# Reading a minibinder interface, one swap at a time

The target is a response regulatory domain-containing protein from Desulfovibrionaceae.

Target sequence: MDILIVTSRPEHWAPVLPVMEGRGASVRQAGSLEQGMELVRQQAPALAVLDLGLEPEELRKAVIDILMVNAMIHTAAVSPMTAAEFHDKMEGLGMLMSLPVDFSVQDVEKMMTALEGLAG

Starting binder sequence: MRKYTFEEFEEKARKLNELTVGWYDDEEELDKHVRAALDIWNNGPSDDTSEEYKLDRILAYRIVGYLLAQ

Structure prediction before any mutation:
Amino acid sequence: MDILIVTSRPEHWAPVLPVMEGRGASVRQAGSLEQGMELVRQQAPALAVLDLGLEPEELRKAVIDILMVNAMIHTAAVSPMTAAEFHDKMEGLGMLMSLPVDFSVQDVEKMMTALEGLAG
Amino acid sequence: MRKYTFEEFEEKARKLNELTVGWYDDEEELDKHVRAALDIWNNGPSDDTSEEYKLDRILAYRIVGYLLAQ
Repeated sequence: MDILIVTSRPEHWAPVLPVMEGRGASVRQAGSLEQGMELVRQQAPALAVLDLGLEPEELRKAVIDILMVNAMIHTAAVSPMTAAEFHDKMEGLGMLMSLPVDFSVQDVEKMMTALEGLAG
Repeated sequence: MRKYTFEEFEEKARKLNELTVGWYDDEEELDKHVRAALDIWNNGPSDDTSEEYKLDRILAYRIVGYLLAQ
């Protein structure tokens, strides 16, 4: 299962990569939205996770740009918004979930479980 | 390519809406966007660049992608 992580803070993801890989993920990383979009165009991931500190309007645009390349990509974002705020601000995008800024291994495991449930 | 009925699109859209953070909370709003998505698929995409159009186009292609994958 191909997962793309677009993050400005790769050190926060390093501890969870073995957990994701242990659950069958092949993880690619990008340090910027531009790099992330290039990777999406090369090969559409099953999941793209955005961790770039984007404001809600910027986040919406980024997700739309990804989905315009391939609508079957699932998306998630690291966000300081509550789940209710995230749902309201990101309505219409069909995103998998949000992760808190200080996400834990448990948060990432929940994300993997949700993705596995969609993939069948 | 194959055209679809509203019932085929609606059934799949409702399932997808339940499995994600949610596209739309209101059934009437969901139906509106499913009808717009269906029109885009059956009658062809346009060069509209508005966010609303892009969202409906994404919805159309996602619904068809899942219908073809089953």

All structures and outcomes here come from computational prediction rather than measurement, and real binding may differ.

## 1. E to I at position 29

Binder E29, in the second helix, lies near the target's E91, another negative charge. What does a swap to isoleucine do to complex formation?

It is predicted to leave it about the same, so the starting design remains our reference. I29 removes the like-charge pairing but makes no steady target contact. The repulsion probably costs little.

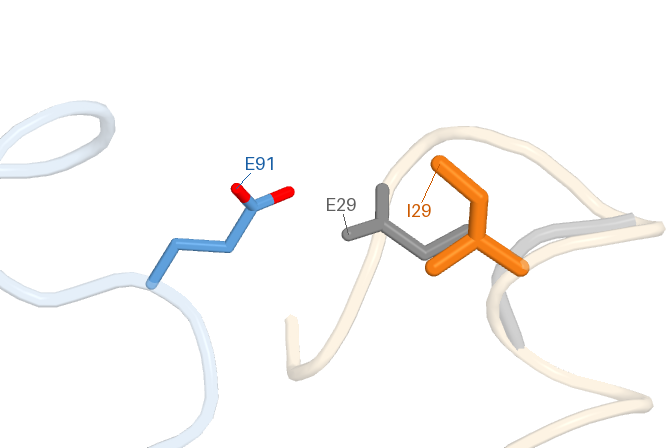
E to I at position 29 beside target E91, with the old side chain gray, the new one orange and the target blue. Throughout, dashed lines are the polar contacts of just the one model drawn; the discussion ignores those that don't recur across predictions.

## 2. V to I at position 21

Binder V21, in the loop after the first helix, rests against target H87, M95 and M97. Its backbone hydrogen-bonds to H87 and to the backbone of M95. Is isoleucine likely to hurt the interaction?

No, the predicted interaction hardly changes, and the reference stands. I21 also reaches target F86 and L96 but loses the hydrogen bond to H87. The extra nonpolar contact seems to bring no net benefit.

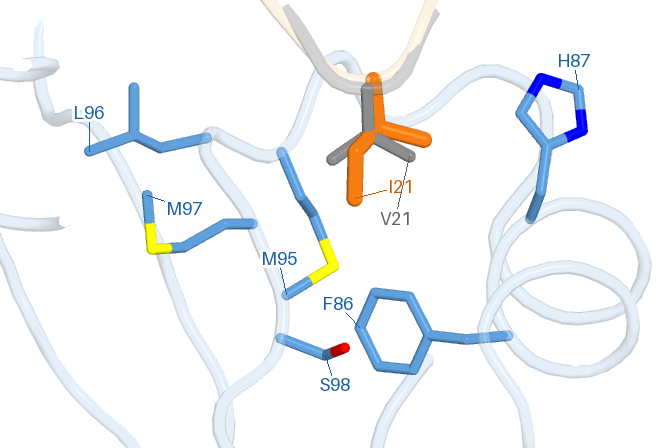
V to I at position 21, with target F86, H87, M95, L96 and M97.

## 3. I to M at position 58

Binder I58, in the third helix, sits on a hydrophobic patch formed by target I64, L67 and M68. How does methionine affect affinity?

Predicted affinity decreases, so I58 stays. M58 keeps L67 and M68 but trades I64 for A71. Nearby, binder K54 loses target I64 and binder R57 loses target M68, although T20 and L55 gain contacts. The compact, branched isoleucine probably seats this helix better than a long, flexible chain.

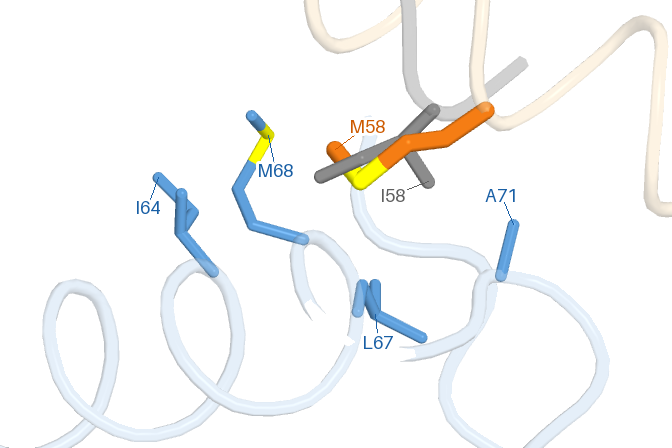
I to M at position 58, with target I64, L67, M68 and A71.

## 4. K to M at position 12

Binder K12, in the first helix, has no steady contact with the target. What should we expect for complex formation with methionine here?

Complex formation is predicted to be favoured, and this variant becomes the reference. M12 makes no steady target contact either, so the interface does not explain the gain. Methionine suits helices and might stabilize the binder's own fold, but that is conjecture.

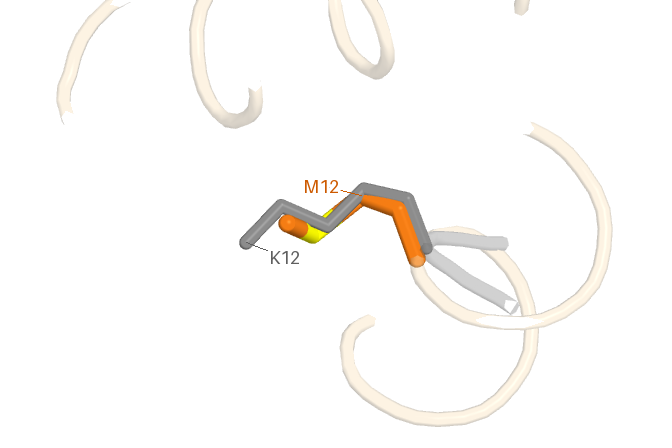
K to M at position 12, with no target residue close enough to be drawn.

## 5. L to F at position 55

Binder L55, in the third helix, leans on target I64. Would phenylalanine weaken the interaction?

Yes, the predicted interaction is much weaker, and we keep leucine. F55 touches target R60 and L93 as well as I64, but the binder's loop suffers: W23 loses its packing and backbone hydrogen bond with target G92, and V21 loses its packing on target M95. The larger ring may crowd the loop out of position.

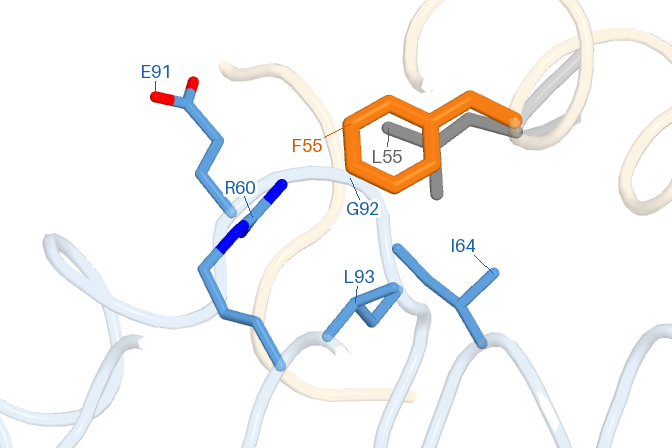
L to F at position 55, with target R60, I64, G92 and L93.

## 6. W to Y at position 23

Binder W23 lies along the target loop of G92, L93 and G94. It makes a backbone-to-backbone hydrogen bond with G92 and also hydrogen-bonds to the backbone of L93. What happens to affinity with tyrosine?

Predicted affinity rises sharply, giving a new reference that carries M12 and Y23. Tyrosine keeps the packing and the G92 bond while giving up the bond to L93. No added contact accounts for so large a gain; perhaps the smaller ring settles more easily against this glycine-rich loop.

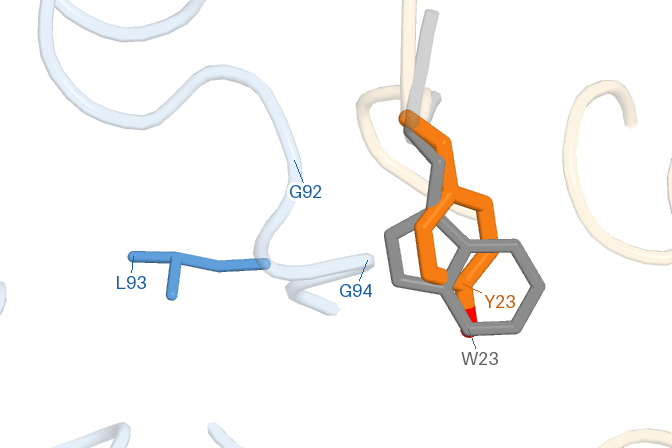
W to Y at position 23, with target G92, L93 and G94.

## 7. T to Y at position 20

Binder T20, in the same loop as Y23, touches target G94. How does complex formation respond to tyrosine?

It is predicted to be essentially unaffected, so T20 is retained. Y20 hydrogen-bonds to target H74 and packs against H74, G94, M95 and L118, while binder G22 gains a backbone bond with target G92. However, binder V21 loses its hydrogen bond to H87 and its packing on M95 and M97. The gains and losses plausibly cancel.

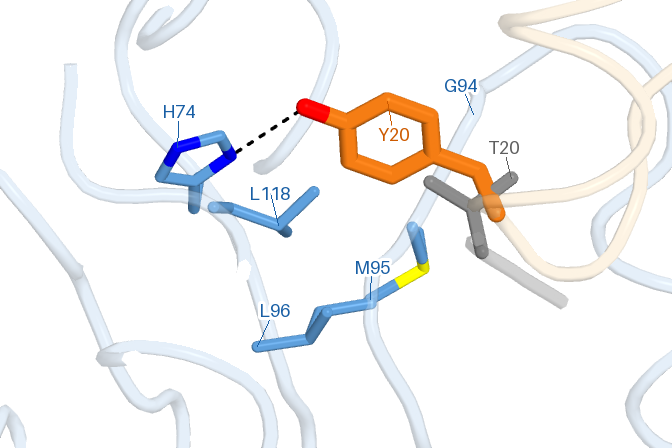
T to Y at position 20, with target H74, G94, M95 and L118.

## 8. V to I at position 21, with M12 and Y23 present

In the current reference, binder V21 touches target F86, H87, M95 and M97, and its backbone bonds to H87 and M95. Does isoleucine harm the interaction in this setting?

No, it is expected to stay about the same, and the reference is unchanged. This time I21 keeps both hydrogen bonds and adds contact with target L96. Even so, a little more hydrophobic bulk appears to earn nothing.

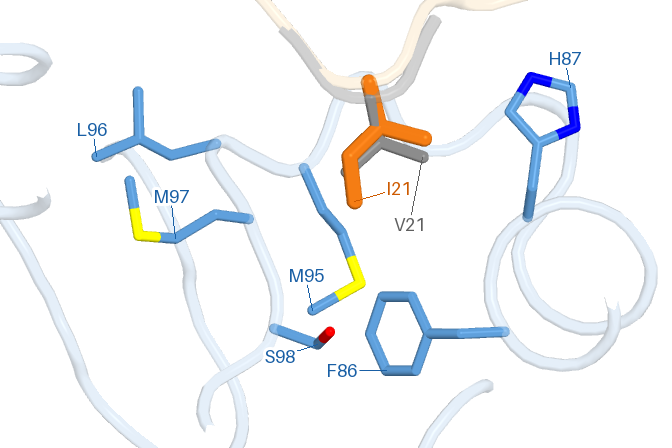
V to I at position 21, with target F86, H87, M95, L96 and M97.

## 9. Y to F at position 23

Binder Y23 covers target G92, L93 and G94, with a backbone bond to G92. Phenylalanine lacks only its hydroxyl group. What is the effect on affinity?

Affinity is predicted to fall, so tyrosine stays. F23 keeps the backbone bond but no longer packs on G92. Binder R62 also loses its packing on target A71, while binder E51 gains some on target R60. The hydroxyl makes no evident bond to the target, so it may help indirectly by positioning the ring.

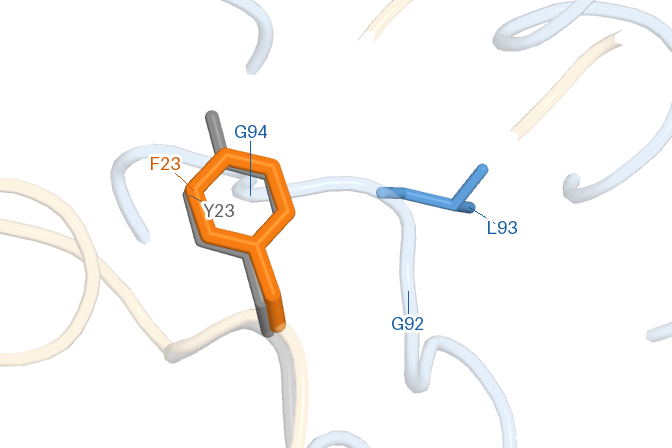
Y to F at position 23, with target G92, L93 and G94.

## 10. V to D at position 21

The side chain of binder V21 lies among target F86, H87, M95 and M97. What would a negatively charged aspartate mean for complex formation?

The prediction favours it, and D21 joins M12 and Y23 in the reference. Aspartate gives up packing on F86, M95 and M97, but its side chain hydrogen-bonds to H87, and its backbone now pairs with L96 as well as M95. Binder T20 shifts from target G94 to L118, and binder Y66 gains a bond to the L118 backbone. Since isoleucine made no difference, this site seems to reward well-placed hydrogen bonds over extra nonpolar surface.

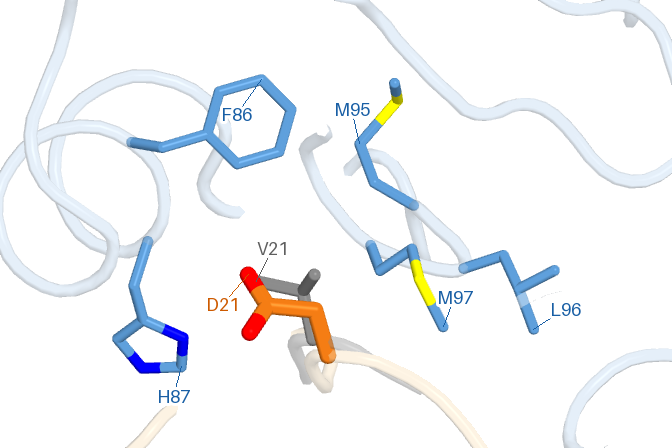
V to D at position 21, with target F86, H87, M95, L96 and M97.

## 11. Y to K at position 24

Binder Y24, also in the loop, rests on target E91 and G92, near the acidic D88. Is lysine likely to damage the interaction?

Yes, the predicted damage is large, and Y24 is kept. K24 forms a salt bridge with D88, touches E91 and hydrogen-bonds to it through its backbone. Yet it leaves G92, and binder D21 loses its backbone bonds to target H87 and L96. An exposed salt bridge probably cannot replace a ring that holds the loop in place.

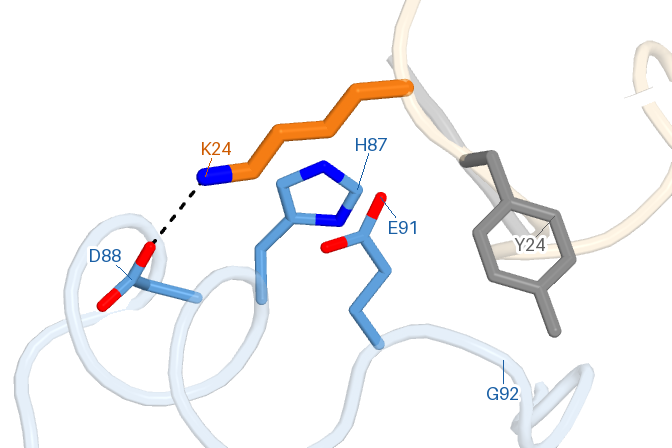
Y to K at position 24, with target H87, D88, E91 and G92.

## 12. Y to I at position 24

Again we start from binder Y24 against target E91 and G92. Where does affinity go with isoleucine, which is hydrophobic but has no ring?

It drops steeply in the prediction, so the reference holds. I24 makes no steady target contact, and binder D21 loses its packing and backbone bond with target H87. As with lysine, binder T20 moves from target L118 back to G94. Both swaps seem to unsettle the loop, and hydrophobicity alone looks insufficient.

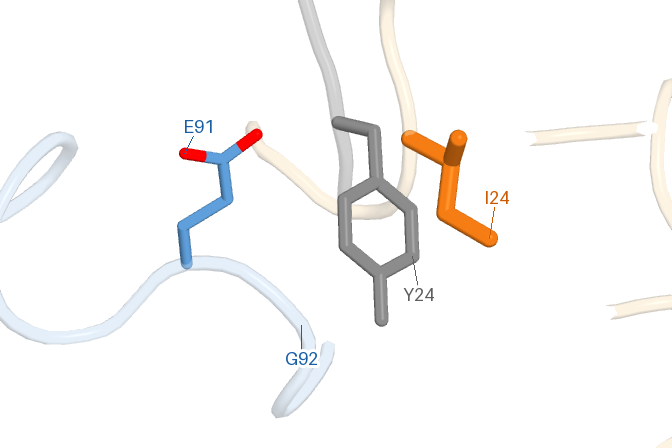
Y to I at position 24, with target E91 and G92.

## 13. E to D at position 51

Binder E51, in the third helix, forms a salt bridge with target R60 and touches I64. How does the shorter aspartate bear on complex formation?

No clear change is predicted, and E51 remains. D51 still touches I64 but loses the salt bridge. That pairing likely contributes little, as is common when water competes for both charges.

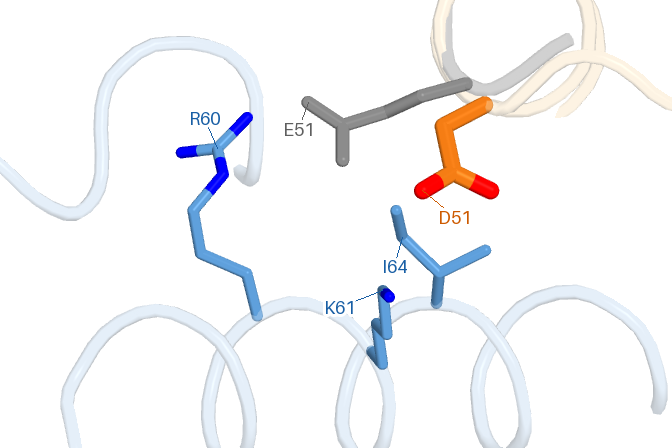
E to D at position 51, with target R60, K61 and I64.

## 14. L to S at position 55

In this reference, binder L55 nestles against target I64, G92 and L93. Would a small, polar serine hurt the interaction?

Yes, it is predicted to hurt badly, so leucine stays. S55 hydrogen-bonds to the G92 backbone but gives up leucine's packing. Binder D21 and Y66 also lose their bonds to the backbones of target L96 and L118, respectively. Taken with phenylalanine, this suggests a hydrophobic space that serine underfills and a ring overfills.

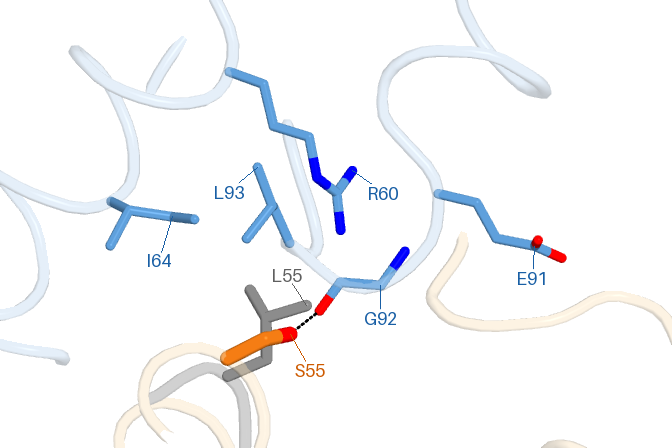
L to S at position 55, with target I64, G92 and L93.

## 15. E to Y at position 51

We return to binder E51, paired with target R60 and touching I64. What does a bulky, uncharged tyrosine do to affinity?

There is no discernible effect on predicted affinity, and the reference is retained. Y51 loses the salt bridge and lies against target K61 and I64. With aspartate also tolerated, this position appears permissive about size and charge.

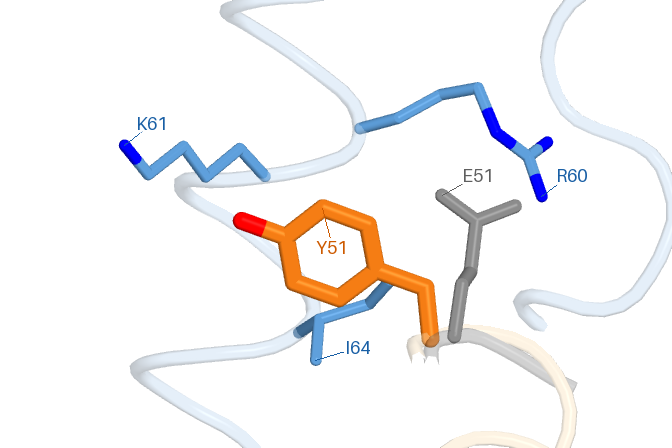
E to Y at position 51, with target R60, K61 and I64.

## 16. Y to H at position 24

Binder Y24 lays its ring against target E91 and G92. How does complex formation fare with histidine?

It is predicted to be about as favourable as before, so Y24 carries forward. H24 loses G92 but packs on E91 and hydrogen-bonds to it, and binder D21 keeps its bonds. Histidine shares with tyrosine a flat ring bearing a polar group. Lysine and isoleucine have no ring, which may explain the difference.

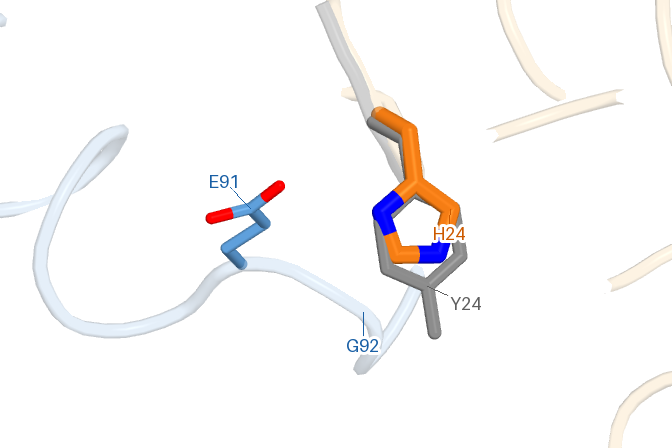
Y to H at position 24, with target E91 and G92.

## 17. E to S at position 29

Binder E29 still sits near the like charge of target E91. Is serine likely to impair the interaction?

No, the modelled interaction stays much the same, as does the reference. S29 has no steady target contact. Neither a hydrophobic nor a small polar replacement helps, which supports the idea that this repulsion is minor.

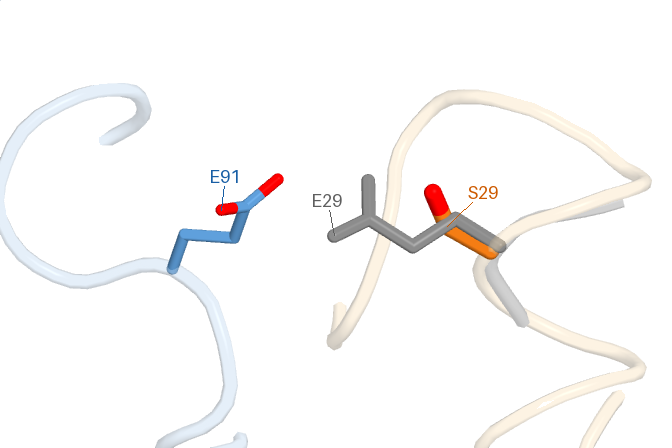
E to S at position 29, beside target E91.

## 18. R to Q at position 62

Binder R62, in the third helix, hydrogen-bonds to the backbones of target A71, I73 and G94, and touches A71 and H74. How does glutamine affect affinity?

Predicted affinity decreases, and arginine is kept. Q62 holds on to A71 alone, and binder Y66 loses its bond to the target L118 backbone. Arginine's reach and broad, hydrogen-donating tip probably let it bridge backbone carbonyls that glutamine cannot span.

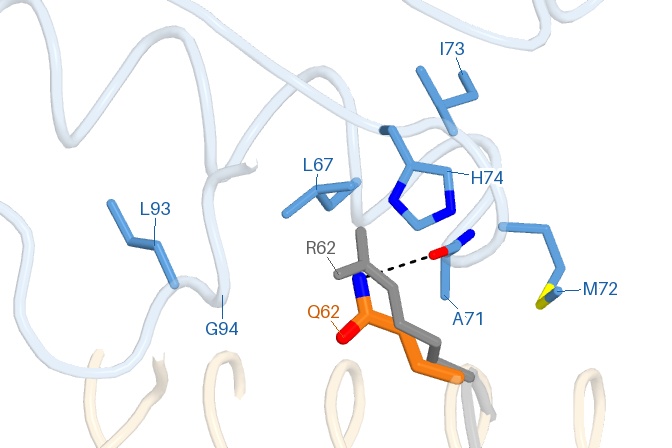
R to Q at position 62, with target A71, I73, H74 and G94.

## 19. L to H at position 16

Binder L16, in the first helix, only grazes target L118. What follows for complex formation if it becomes histidine?

Complex formation is predicted to be strongly disfavoured, so L16 stays. H16 also just brushes L118, leaving direct contact a poor explanation. Elsewhere, binder D21 and Y66 lose their bonds to the backbones of target L96 and L118, respectively. Leucine may support the binder's own core, keeping the loop and third helix aligned.

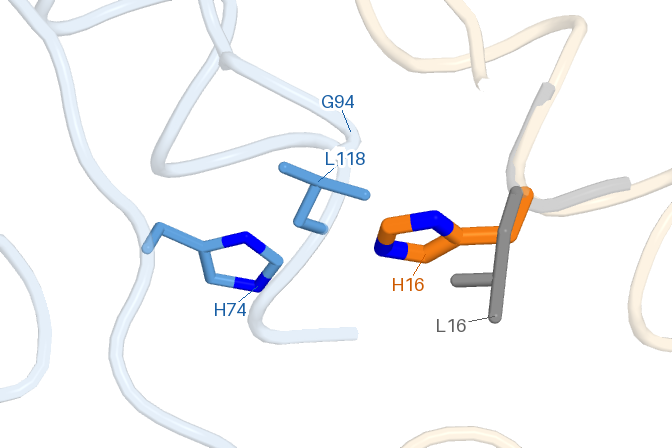
L to H at position 16, with target H74, G94 and L118.

## What does this target want from a binder?

The best design overall is variant 10, combining K to M at position 12, V to D at position 21 and W to Y at position 23. It is predicted to bind far better than the starting design, with a confidently modelled interface.

Final binder sequence: MRKYTFEEFEEMARKLNELTDGYYDDEEELDKHVRAALDIWNNGPSDDTSEEYKLDRILAYRIVGYLLAQ

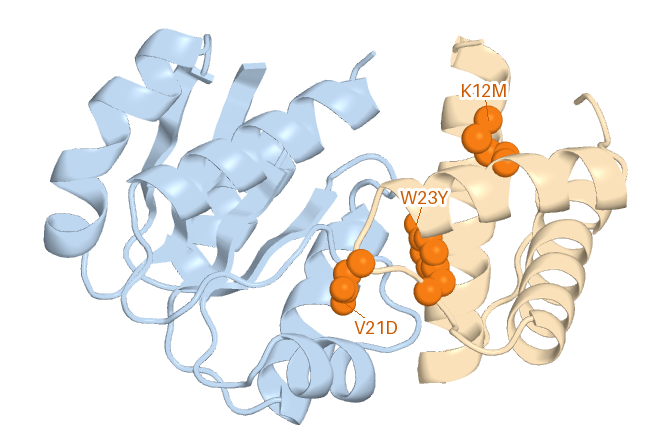
The whole final complex, with the target pale blue, the binder pale orange and the side chains that differ from the start as orange spheres.

The predictions favour a binder loop that follows the target's backbone from G92 to L96. Position 21 does best with aspartate, which hydrogen-bonds to target H87. Position 23 prefers tyrosine to tryptophan or phenylalanine. Position 24 suits a polar aromatic ring, tyrosine or histidine, against target E91.

On the binder's third helix, they favour leucine at 55 between target I64 and L93, isoleucine at 58 on the I64, L67 and M68 patch, and arginine at 62 reaching the target's backbone. In the first helix, methionine at 12 and leucine at 16 are preferred, possibly for the sake of the fold. Binder positions 20, 29 and 51 tolerate the swaps tried without predicted gain.

The predictions argue against lysine or isoleucine at 24, a much larger or smaller side chain at 55, methionine at 58, glutamine at 62 and histidine at 16. Above all, they discourage buying a new contact at the cost of the loop's backbone hydrogen bonds.